A leucine in a surface loop sits at the heart of this site, with acidic side chains on one flank and a hydrophobic patch on the other. The target is a predicted pyrophosphatase from Zymobacter, possibly a single domain of it, and the binder is a nanobody, numbered sequentially along its chain. All the structures and outcomes here are computed predictions, judged at the interface, and none is measured.

Target sequence: MGHTMKTNALCKGLALTALLSMAPLAQAAENWFLPQGSLACLTPESFEVQRKLVTQNKHEIAEDCGTTKERFIVNILQYSFFSGSHVKVLENGVELWVFSSTLDK

Starting nanobody: QVQLQESGGGLVQAGGSLRLSCAASGSTFSIKRVGWYRQAPGKEREFVAAIYRAGYINYADSVKGRFTISRDNAKNTVYLQMNSLKPEDTAVYYCAVITVQGIGTLYWGQGTQVTVSS

Here is the predicted structure of the unmutated complex.
Amino acid sequence: MGHTMKTNALCKGLALTALLSMAPLAQAAENWFLPQGSLACLTPESFEVQRKLVTQNKHEIAEDCGTTKERFIVNILQYSFFSGSHVKVLENGVELWVFSSTLDK
Amino acid sequence: QVQLQESGGGLVQAGGSLRLSCAASGSTFSIKRVGWYRQAPGKEREFVAAIYRAGYINYADSVKGRFTISRDNAKNTVYLQMNSLKPEDTAVYYCAVITVQGIGTLYWGQGTQVTVSS
């Protein structure tokens, strides 16, 4: 009984610290890619208009939307399966709304 | 080719106000889609506020209710009124014309330094 490992304090502190350190860093650190030629919008409202055009099989590009001319590294700010993903271009901080299926890992 | 120049930065105490200006020159006079961005030392550049062609306005959550973006078409200038400033607002502030096609070629000038002392 000569070596007290203090396992009780270590276990309690480790469990709490692990929960706090894993959730936000793992989600925030992951990079995604927006391919060249991706349809993207500058506002969530213009994205909704664009989504309706796409759903109607129309090829028009809505106001404040367009296609990217190169590949970008992005961070996902908010993922949405149905209403499109909100992303930030790492290079310059520009925020976009895109179809979530456009994003590559 | 739109050339933008930021001005109006400075040193201010917490709780104070500043108004930044983003003036356009060149052959394209219409400032229709302008965004304000900021970068603090050691941080990524982040969105602050934007005004779009139809007068649509978007703010970052961190500045809503404190900052107001506006446009003066006669002066071809966009303003960012910053009230209730906090030390975390300390950054270099940049403006840029935003289009989806032009994201990779945004021109970032020198910006204007805003320093908020506690």

At the outset, the binder's CDR3 loop lays Ile98 and Val100 against that leucine, Leu42, while its Ile103 reaches the target's Phe72, Val89, Val94 and Leu96. From CDR2, Tyr52 and Tyr56 rest on the target's Thr43. Arg53, along with Arg33 of CDR1, pairs with the acidic flank at target residues Glu63 and Asp64. Each variant is made from the working design, the best so far, and compared with it. Substitutions are always in the binder.

Swap in Ile98Tyr and the binder is predicted to end up much weaker. Isoleucine rests against the target's Leu42, whereas the tyrosine variant finds no reliable docking position. A long aromatic side chain may simply not fit here. The starting design stays.

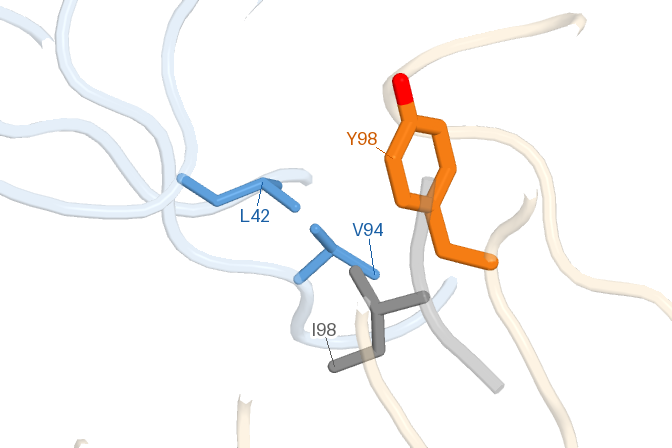
Ile98Tyr beside Leu42 and Val94, with the old side chain in gray, the new one in orange and target residues in blue. Throughout, dashed lines are the polar contacts of just the one model drawn; only those that persist from model to model count as bonds in the text.

The Tyr56Arg/Thr99Met/Val100Phe variant is predicted to bind more strongly. Arg56 keeps the contact with the target's Thr43 and adds a salt bridge to Glu45, which tyrosine cannot make. Phe100 trades valine's spread of contacts for the target's Ile61 and Gly66 and a backbone hydrogen bond with Thr67. Met99 has no lasting partner, where threonine grazed Leu42.

The binder also shifts. Its Gly102 bonds to the Thr67 backbone, its Lys32 bonds to the Glu63 backbone, and its Ile103 leaves Phe72 and Val89 for Ala40, while Arg33 lets go of Asp64. No single substitution can take the credit, and all three enter the working design.

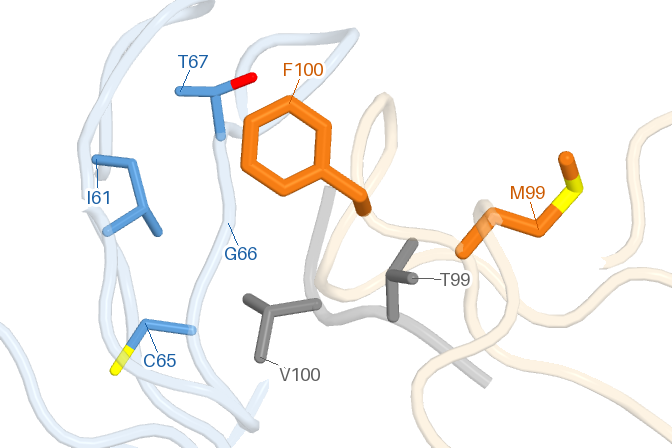
Val100Phe and Thr99Met near the target's Ile61, Cys65, Gly66 and Thr67, with the old binder laid onto the new pose.

Honestly, the Gly104Ala mutant looks like a step backward in the prediction. Alanine keeps glycine's backbone hydrogen bond to the target's Asn92 and adds contact with Phe72. However, the binder's Arg53 loses its salt bridge to Glu63, and Thr105 its hydrogen bond to Glu70. Even a methyl group may disturb how this loop sits, so glycine stays.

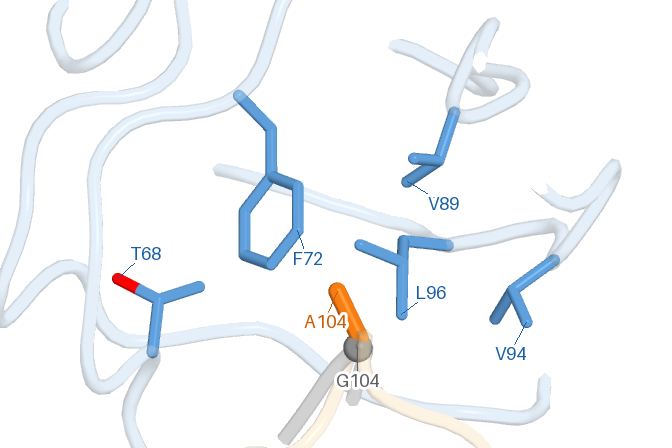
Gly104Ala among the target's Thr68, Phe72, Val89, Val94 and Leu96.

With Arg56Ser/Gln101His/Gly104Pro, expected binding falls sharply, and the variant is dropped. It has no dependable pose. Serine cannot form the salt bridge to the target's Glu45, histidine replaces a glutamine that only brushes Thr67 and Lys69, and proline stiffens the backbone that bonds to Asn92. Any of these could contribute.

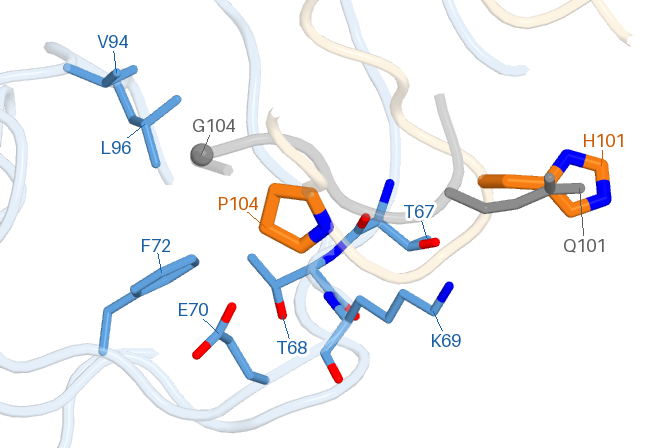
Gly104Pro and Gln101His near the target's Thr67, Lys69, Glu70 and Phe72, with the variant laid onto the earlier design's pose.

The Arg56Gln/Thr105Ala variant is predicted to bind far less strongly. Neutral glutamine only skims the target's Thr43 and Glu45, and alanine lacks the hydroxyl that bonded to Glu70. The pose moves, and the binder's Arg53 loses its salt bridge to Glu63. Giving up polar links to these glutamates is a plausible cause, though the two substitutions cannot be separated. Neither is kept.

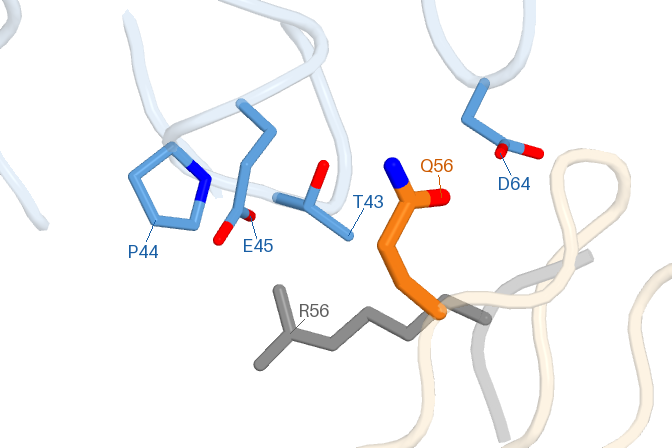
Arg56Gln beside the target's Thr43, Pro44, Glu45 and Asp64.

In the model, Tyr52Phe looks like a wash. Either ring lies against the target's Leu42, Thr43 and Asp64, suggesting that the hydroxyl adds little. The binder's Lys32 and Arg53 lose their hold on Glu63 without an evident overall cost. Tyrosine remains.

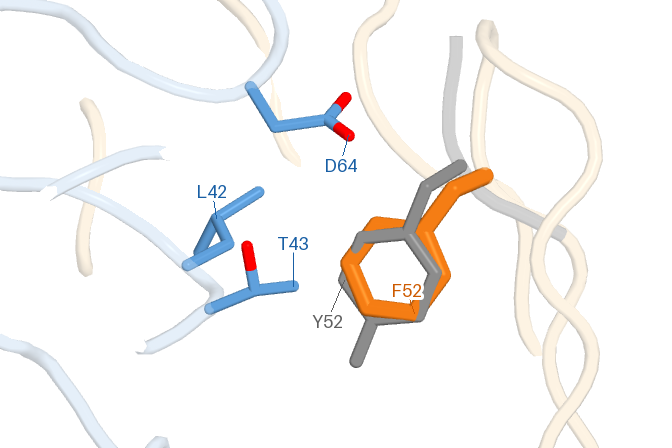
Tyr52Phe against the target's Leu42, Thr43 and Asp64.

Swap in Lys32Arg and the computed result is a stronger binder. Both side chains donate a hydrogen bond to the backbone of the target's Glu63, so the contacts alone do not explain the gain. Arginine's broad, flat guanidinium group may make that bond with better geometry. Arg32 joins the working design.

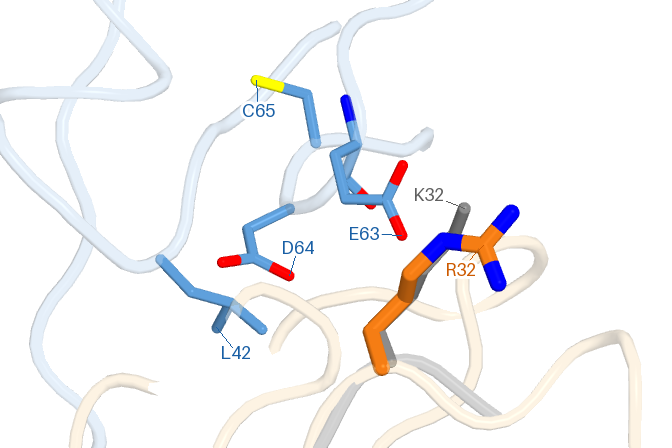
Lys32Arg near the target's Leu42, Glu63, Asp64 and Cys65.

The Tyr52Glu variant is expected to bind less strongly. Glutamate still touches the target's Leu42 and Thr43 and also meets Asp64, while the binder's Arg33 gains packing and a hydrogen bond at Leu42. A carboxylate next to an aspartate likely costs more than these contacts return, and it is not kept.

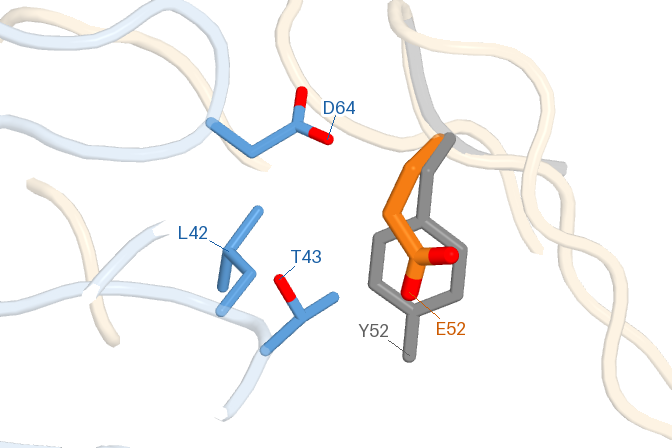
Tyr52Glu beside the target's Leu42, Thr43 and Asp64.

The Tyr52Trp/Gly104Phe mutant looks like a large step backward in predicted binding and is set aside. No convincing complex forms. Tryptophan adds bulk over the target's Leu42 and Thr43, and phenylalanine puts a ring on the loop residue that bonds to Asn92. The earlier alanine result makes position 104 a suspect, without clearing the tryptophan.

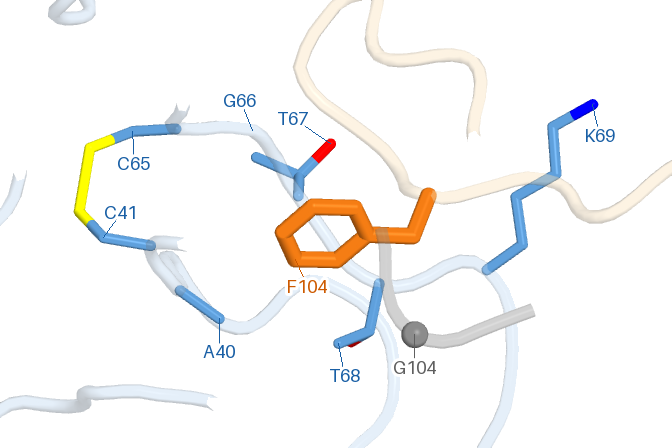
Gly104Phe near the target's Ala40 and the stretch from Cys65 to Lys69, with the variant laid onto the earlier design's pose.

Bring in Ile98Val/Ile103Gly and the modelled binder ends up far weaker, with no settled pose. Valine trims the side chain touching the target's Leu42 and Val94. Glycine removes the one nestled against Ala40, Leu42, Cys65 and Gly66, and may loosen its backbone bond to Thr67. The second loss seems the more serious, although neither is tested alone. Both isoleucines stay.

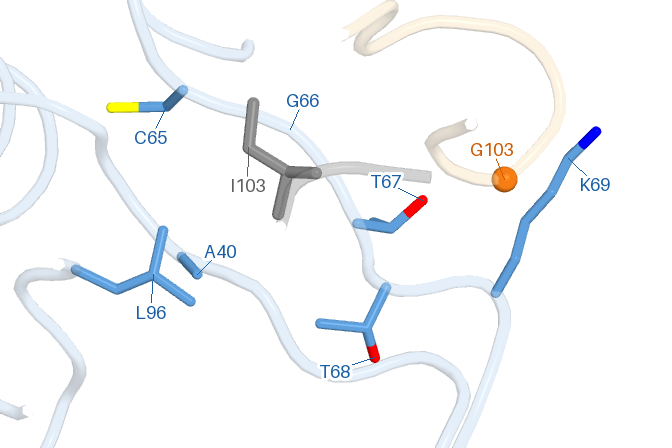
Ile103Gly near the target's Ala40, Cys65, Gly66, Thr67 and Leu96, with the variant laid onto the earlier design's pose.

The Tyr52Val/Gln101Glu variant is expected to bind more strongly. Valine maintains contact with the target's Leu42 and Thr43 and touches Asp64, while Glu101, like glutamine, only grazes Thr67 and Lys69. The binder's Arg53 gains a backbone hydrogen bond to Asp64, and its Arg56 now rests on Pro44. A compact, uncharged residue at 52 may let CDR2 settle closer, but the gain belongs to the pair, and both are carried forward.

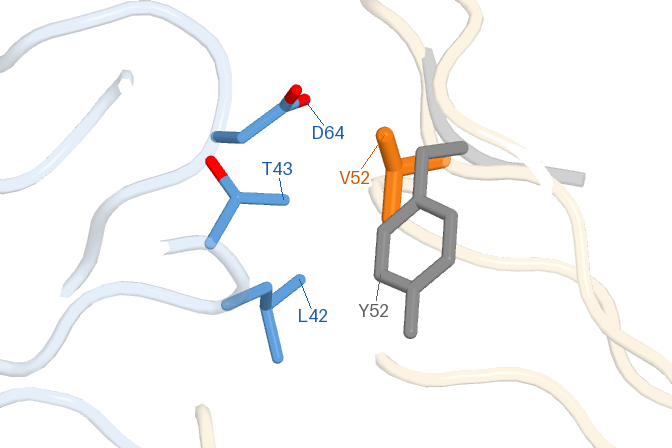
Tyr52Val against the target's Leu42, Thr43 and Asp64.

Honestly, Arg33Phe/Ile103Leu/Gly104Asn looks like a major setback in the calculation, and it is discarded. The model cannot place this variant with confidence. Arg33 had only a light touch on the target's Leu42 and Val94, but leucine reshapes a closely packed side chain at 103, and asparagine replaces the glycine bonded to Asn92. The blame cannot be assigned to any one.

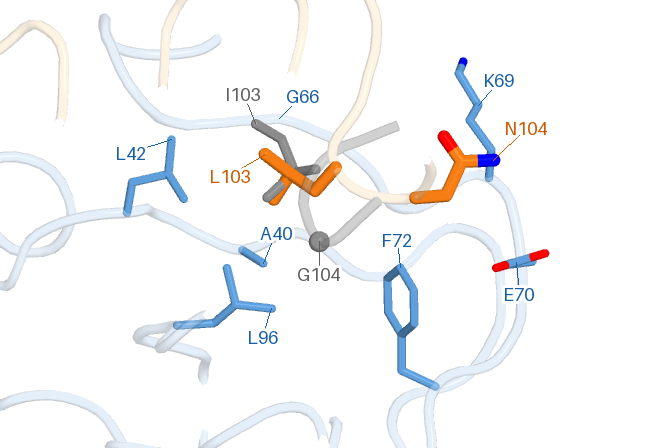
Ile103Leu and Gly104Asn among the target's Ala40, Leu42, Gly66, Glu70, Phe72 and Leu96.

Swap in Ile98Thr and predicted binding is about the same as the working design's. Threonine keeps the target's Leu42 but loses Val94, while the binder's Arg33 moves against Leu42. Threonine branches close to the backbone, as isoleucine does, which may be why it is tolerated. Ile98 is retained.

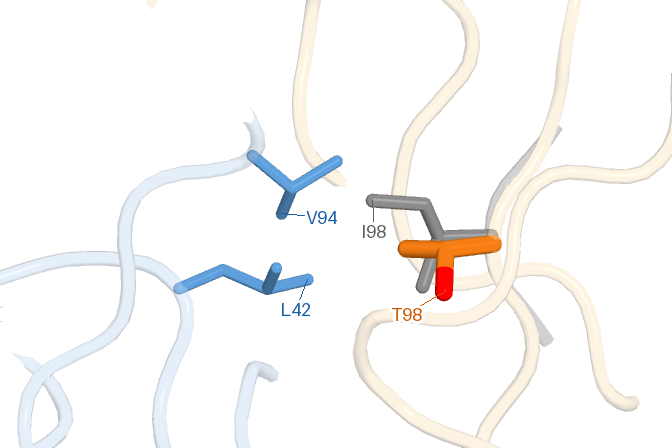
Ile98Thr beside the target's Leu42 and Val94.

The Ile103Arg variant is predicted to bind much less strongly. Isoleucine lies against the target's Ala40, Leu42, Cys65, Gly66, Thr67 and Leu96 and pairs with the Thr67 backbone. Arginine gives all this up and merely brushes Lys69. The binder shifts, finding new contacts at Leu42 and Val94, but its Arg53 and Ala54 lose their bonds to Asp64. This largely nonpolar niche appears unable to hold a long, charged side chain, so isoleucine stays.

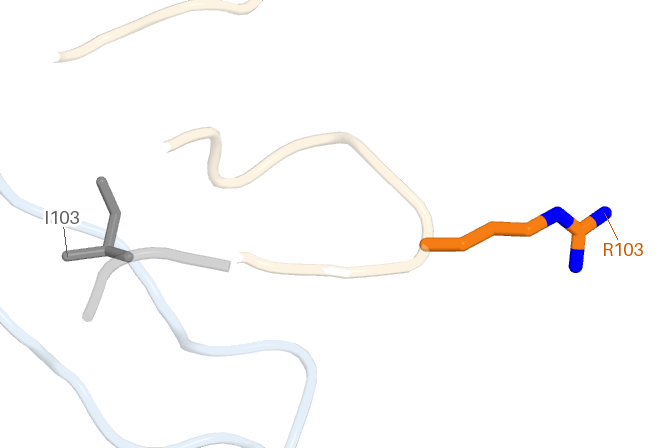
Ile103Arg, with the old binder laid onto the new pose and no target residue close enough to be drawn.

The Phe100Tyr mutant looks like an even trade in the model. Both rings sit on the target's Ile61 and Gly66, and the tyrosine variant shows a backbone hydrogen bond with Thr67. The added hydroxyl finds no partner, and the working design is unchanged.

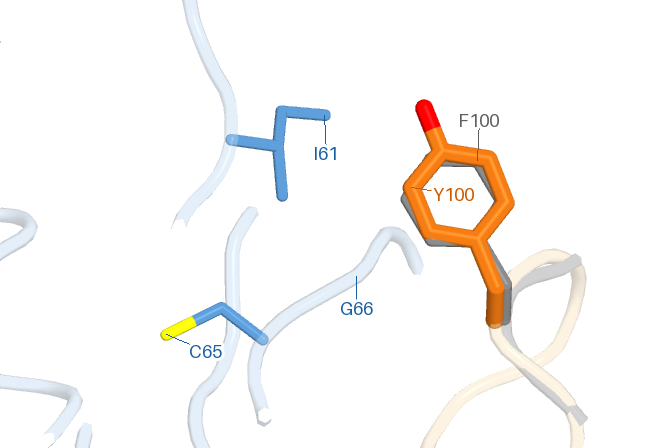
Phe100Tyr near the target's Ile61, Cys65 and Gly66.

Put in Ile98Met and the binder is predicted to end up weaker. Methionine touches the same target residues, Leu42 and Val94, but the binder's Ile103 loses Cys65. Taken with the tyrosine and threonine results, this suggests that a short, branched side chain suits position 98 better than a longer one. Methionine is not adopted.

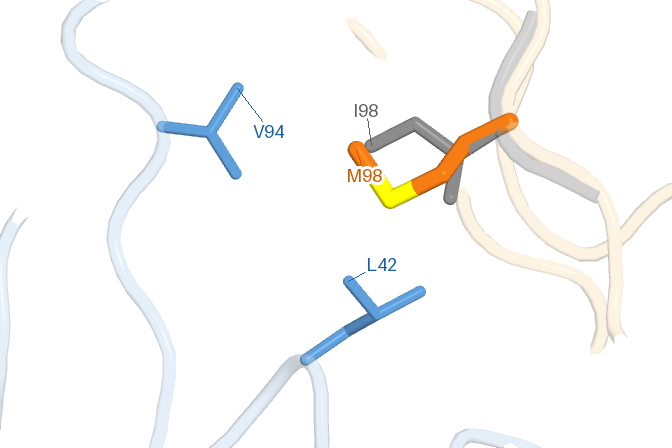
Ile98Met beside the target's Leu42 and Val94, with the old binder laid onto the new pose.

The Glu101Arg variant is expected to bind about as strongly. Either side chain only skims the target's Thr67 and Lys69. Since reversing the charge makes so little difference, attraction to Lys69 seems unimportant, which hints that valine drove the earlier Tyr52Val/Gln101Glu gain. Glu101 stays.

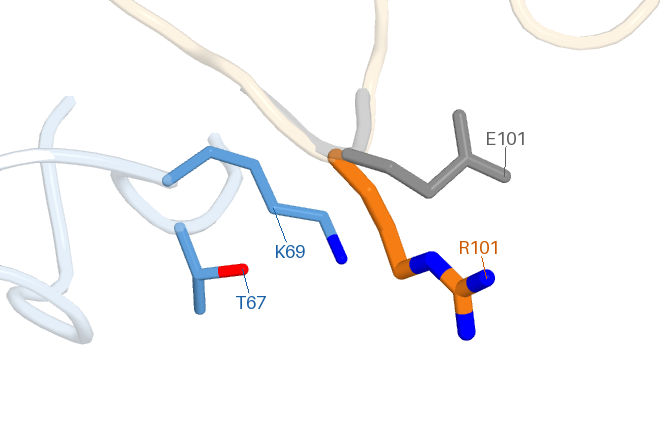
Glu101Arg near the target's Thr67 and Lys69.

Honestly, the Phe100Arg mutant looks like an improvement in predicted binding. The ring's packing on the target's Ile61 and Gly66 disappears, and arginine shows only a backbone hydrogen bond with Thr67. The tyrosine variant had that bond too without gaining, so the contacts leave this result unexplained. Longer-range attraction to the acidic flank is one possibility. Arg100 enters the working design.

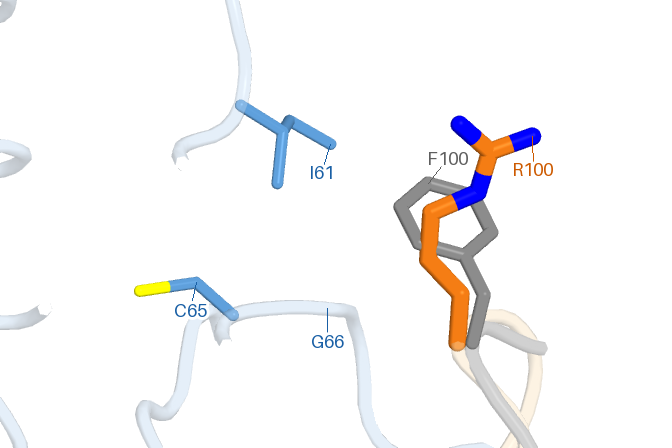
Phe100Arg near the target's Ile61, Cys65 and Gly66.

Swap in Gly102Met/Gly104Tyr/Thr105Tyr and expected binding is far weaker, with no trustworthy pose. The original residues hydrogen-bond to the target's Thr67, Asn92 and Glu70, respectively. Large side chains probably crowd the loop or alter its shape, though their separate effects are unknown. None is kept.

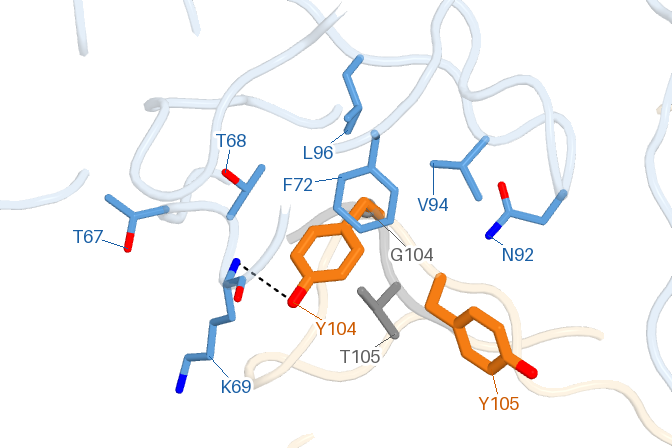
Gly104Tyr and Thr105Tyr near the target's Thr67, Lys69, Phe72, Asn92 and Val94.

The best design overall carries Lys32Arg/Tyr52Val/Tyr56Arg/Thr99Met/Val100Arg/Gln101Glu. It is predicted to bind far better than the starting nanobody, and its interface is modelled with confidence.

Final nanobody: QVQLQESGGGLVQAGGSLRLSCAASGSTFSIRRVGWYRQAPGKEREFVAAIVRAGRINYADSVKGRFTISRDNAKNTVYLQMNSLKPEDTAVYYCAVIMREGIGTLYWGQGTQVTVSS

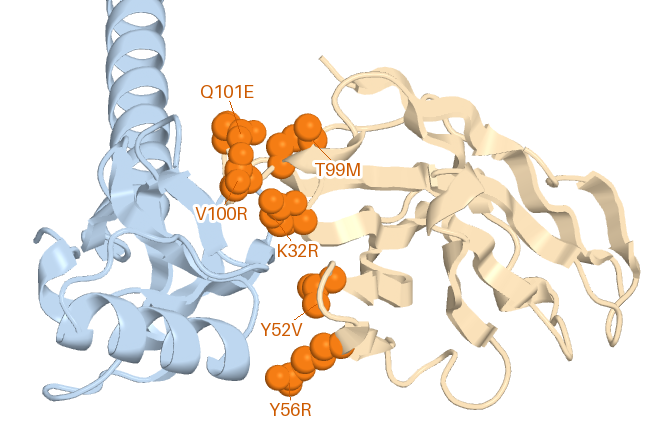
The whole final complex, with the target in pale blue, the binder in pale orange and the side chains that differ from the start as orange spheres.

Against this target, the predictions favor a snug CDR3 paired with the backbone of the target's Thr67 through binder positions 100, 102 and 103. Isoleucine at 103 supplies the packing on Ala40, Leu42 and the stretch from Gly66 to Thr68. Beside it, they favor keeping glycine at 104 for the backbone bond to Asn92, and more tentatively glycine at 102 and threonine at 105, the partner of Glu70. Position 98 does best with a short, branched side chain on Leu42, and position 52 with an uncharged one, valine in the best design.

Around that core, the predictions favor arginines: at binder position 32 for the Glu63 backbone, at 53 for the Glu63 side chain, at 56 for Glu45, and at 100 for reasons that remain unclear. Position 101 accepts either charge. They disfavor a negative charge at 52, long or aromatic side chains at 98, arginine at 103 and added bulk at 104.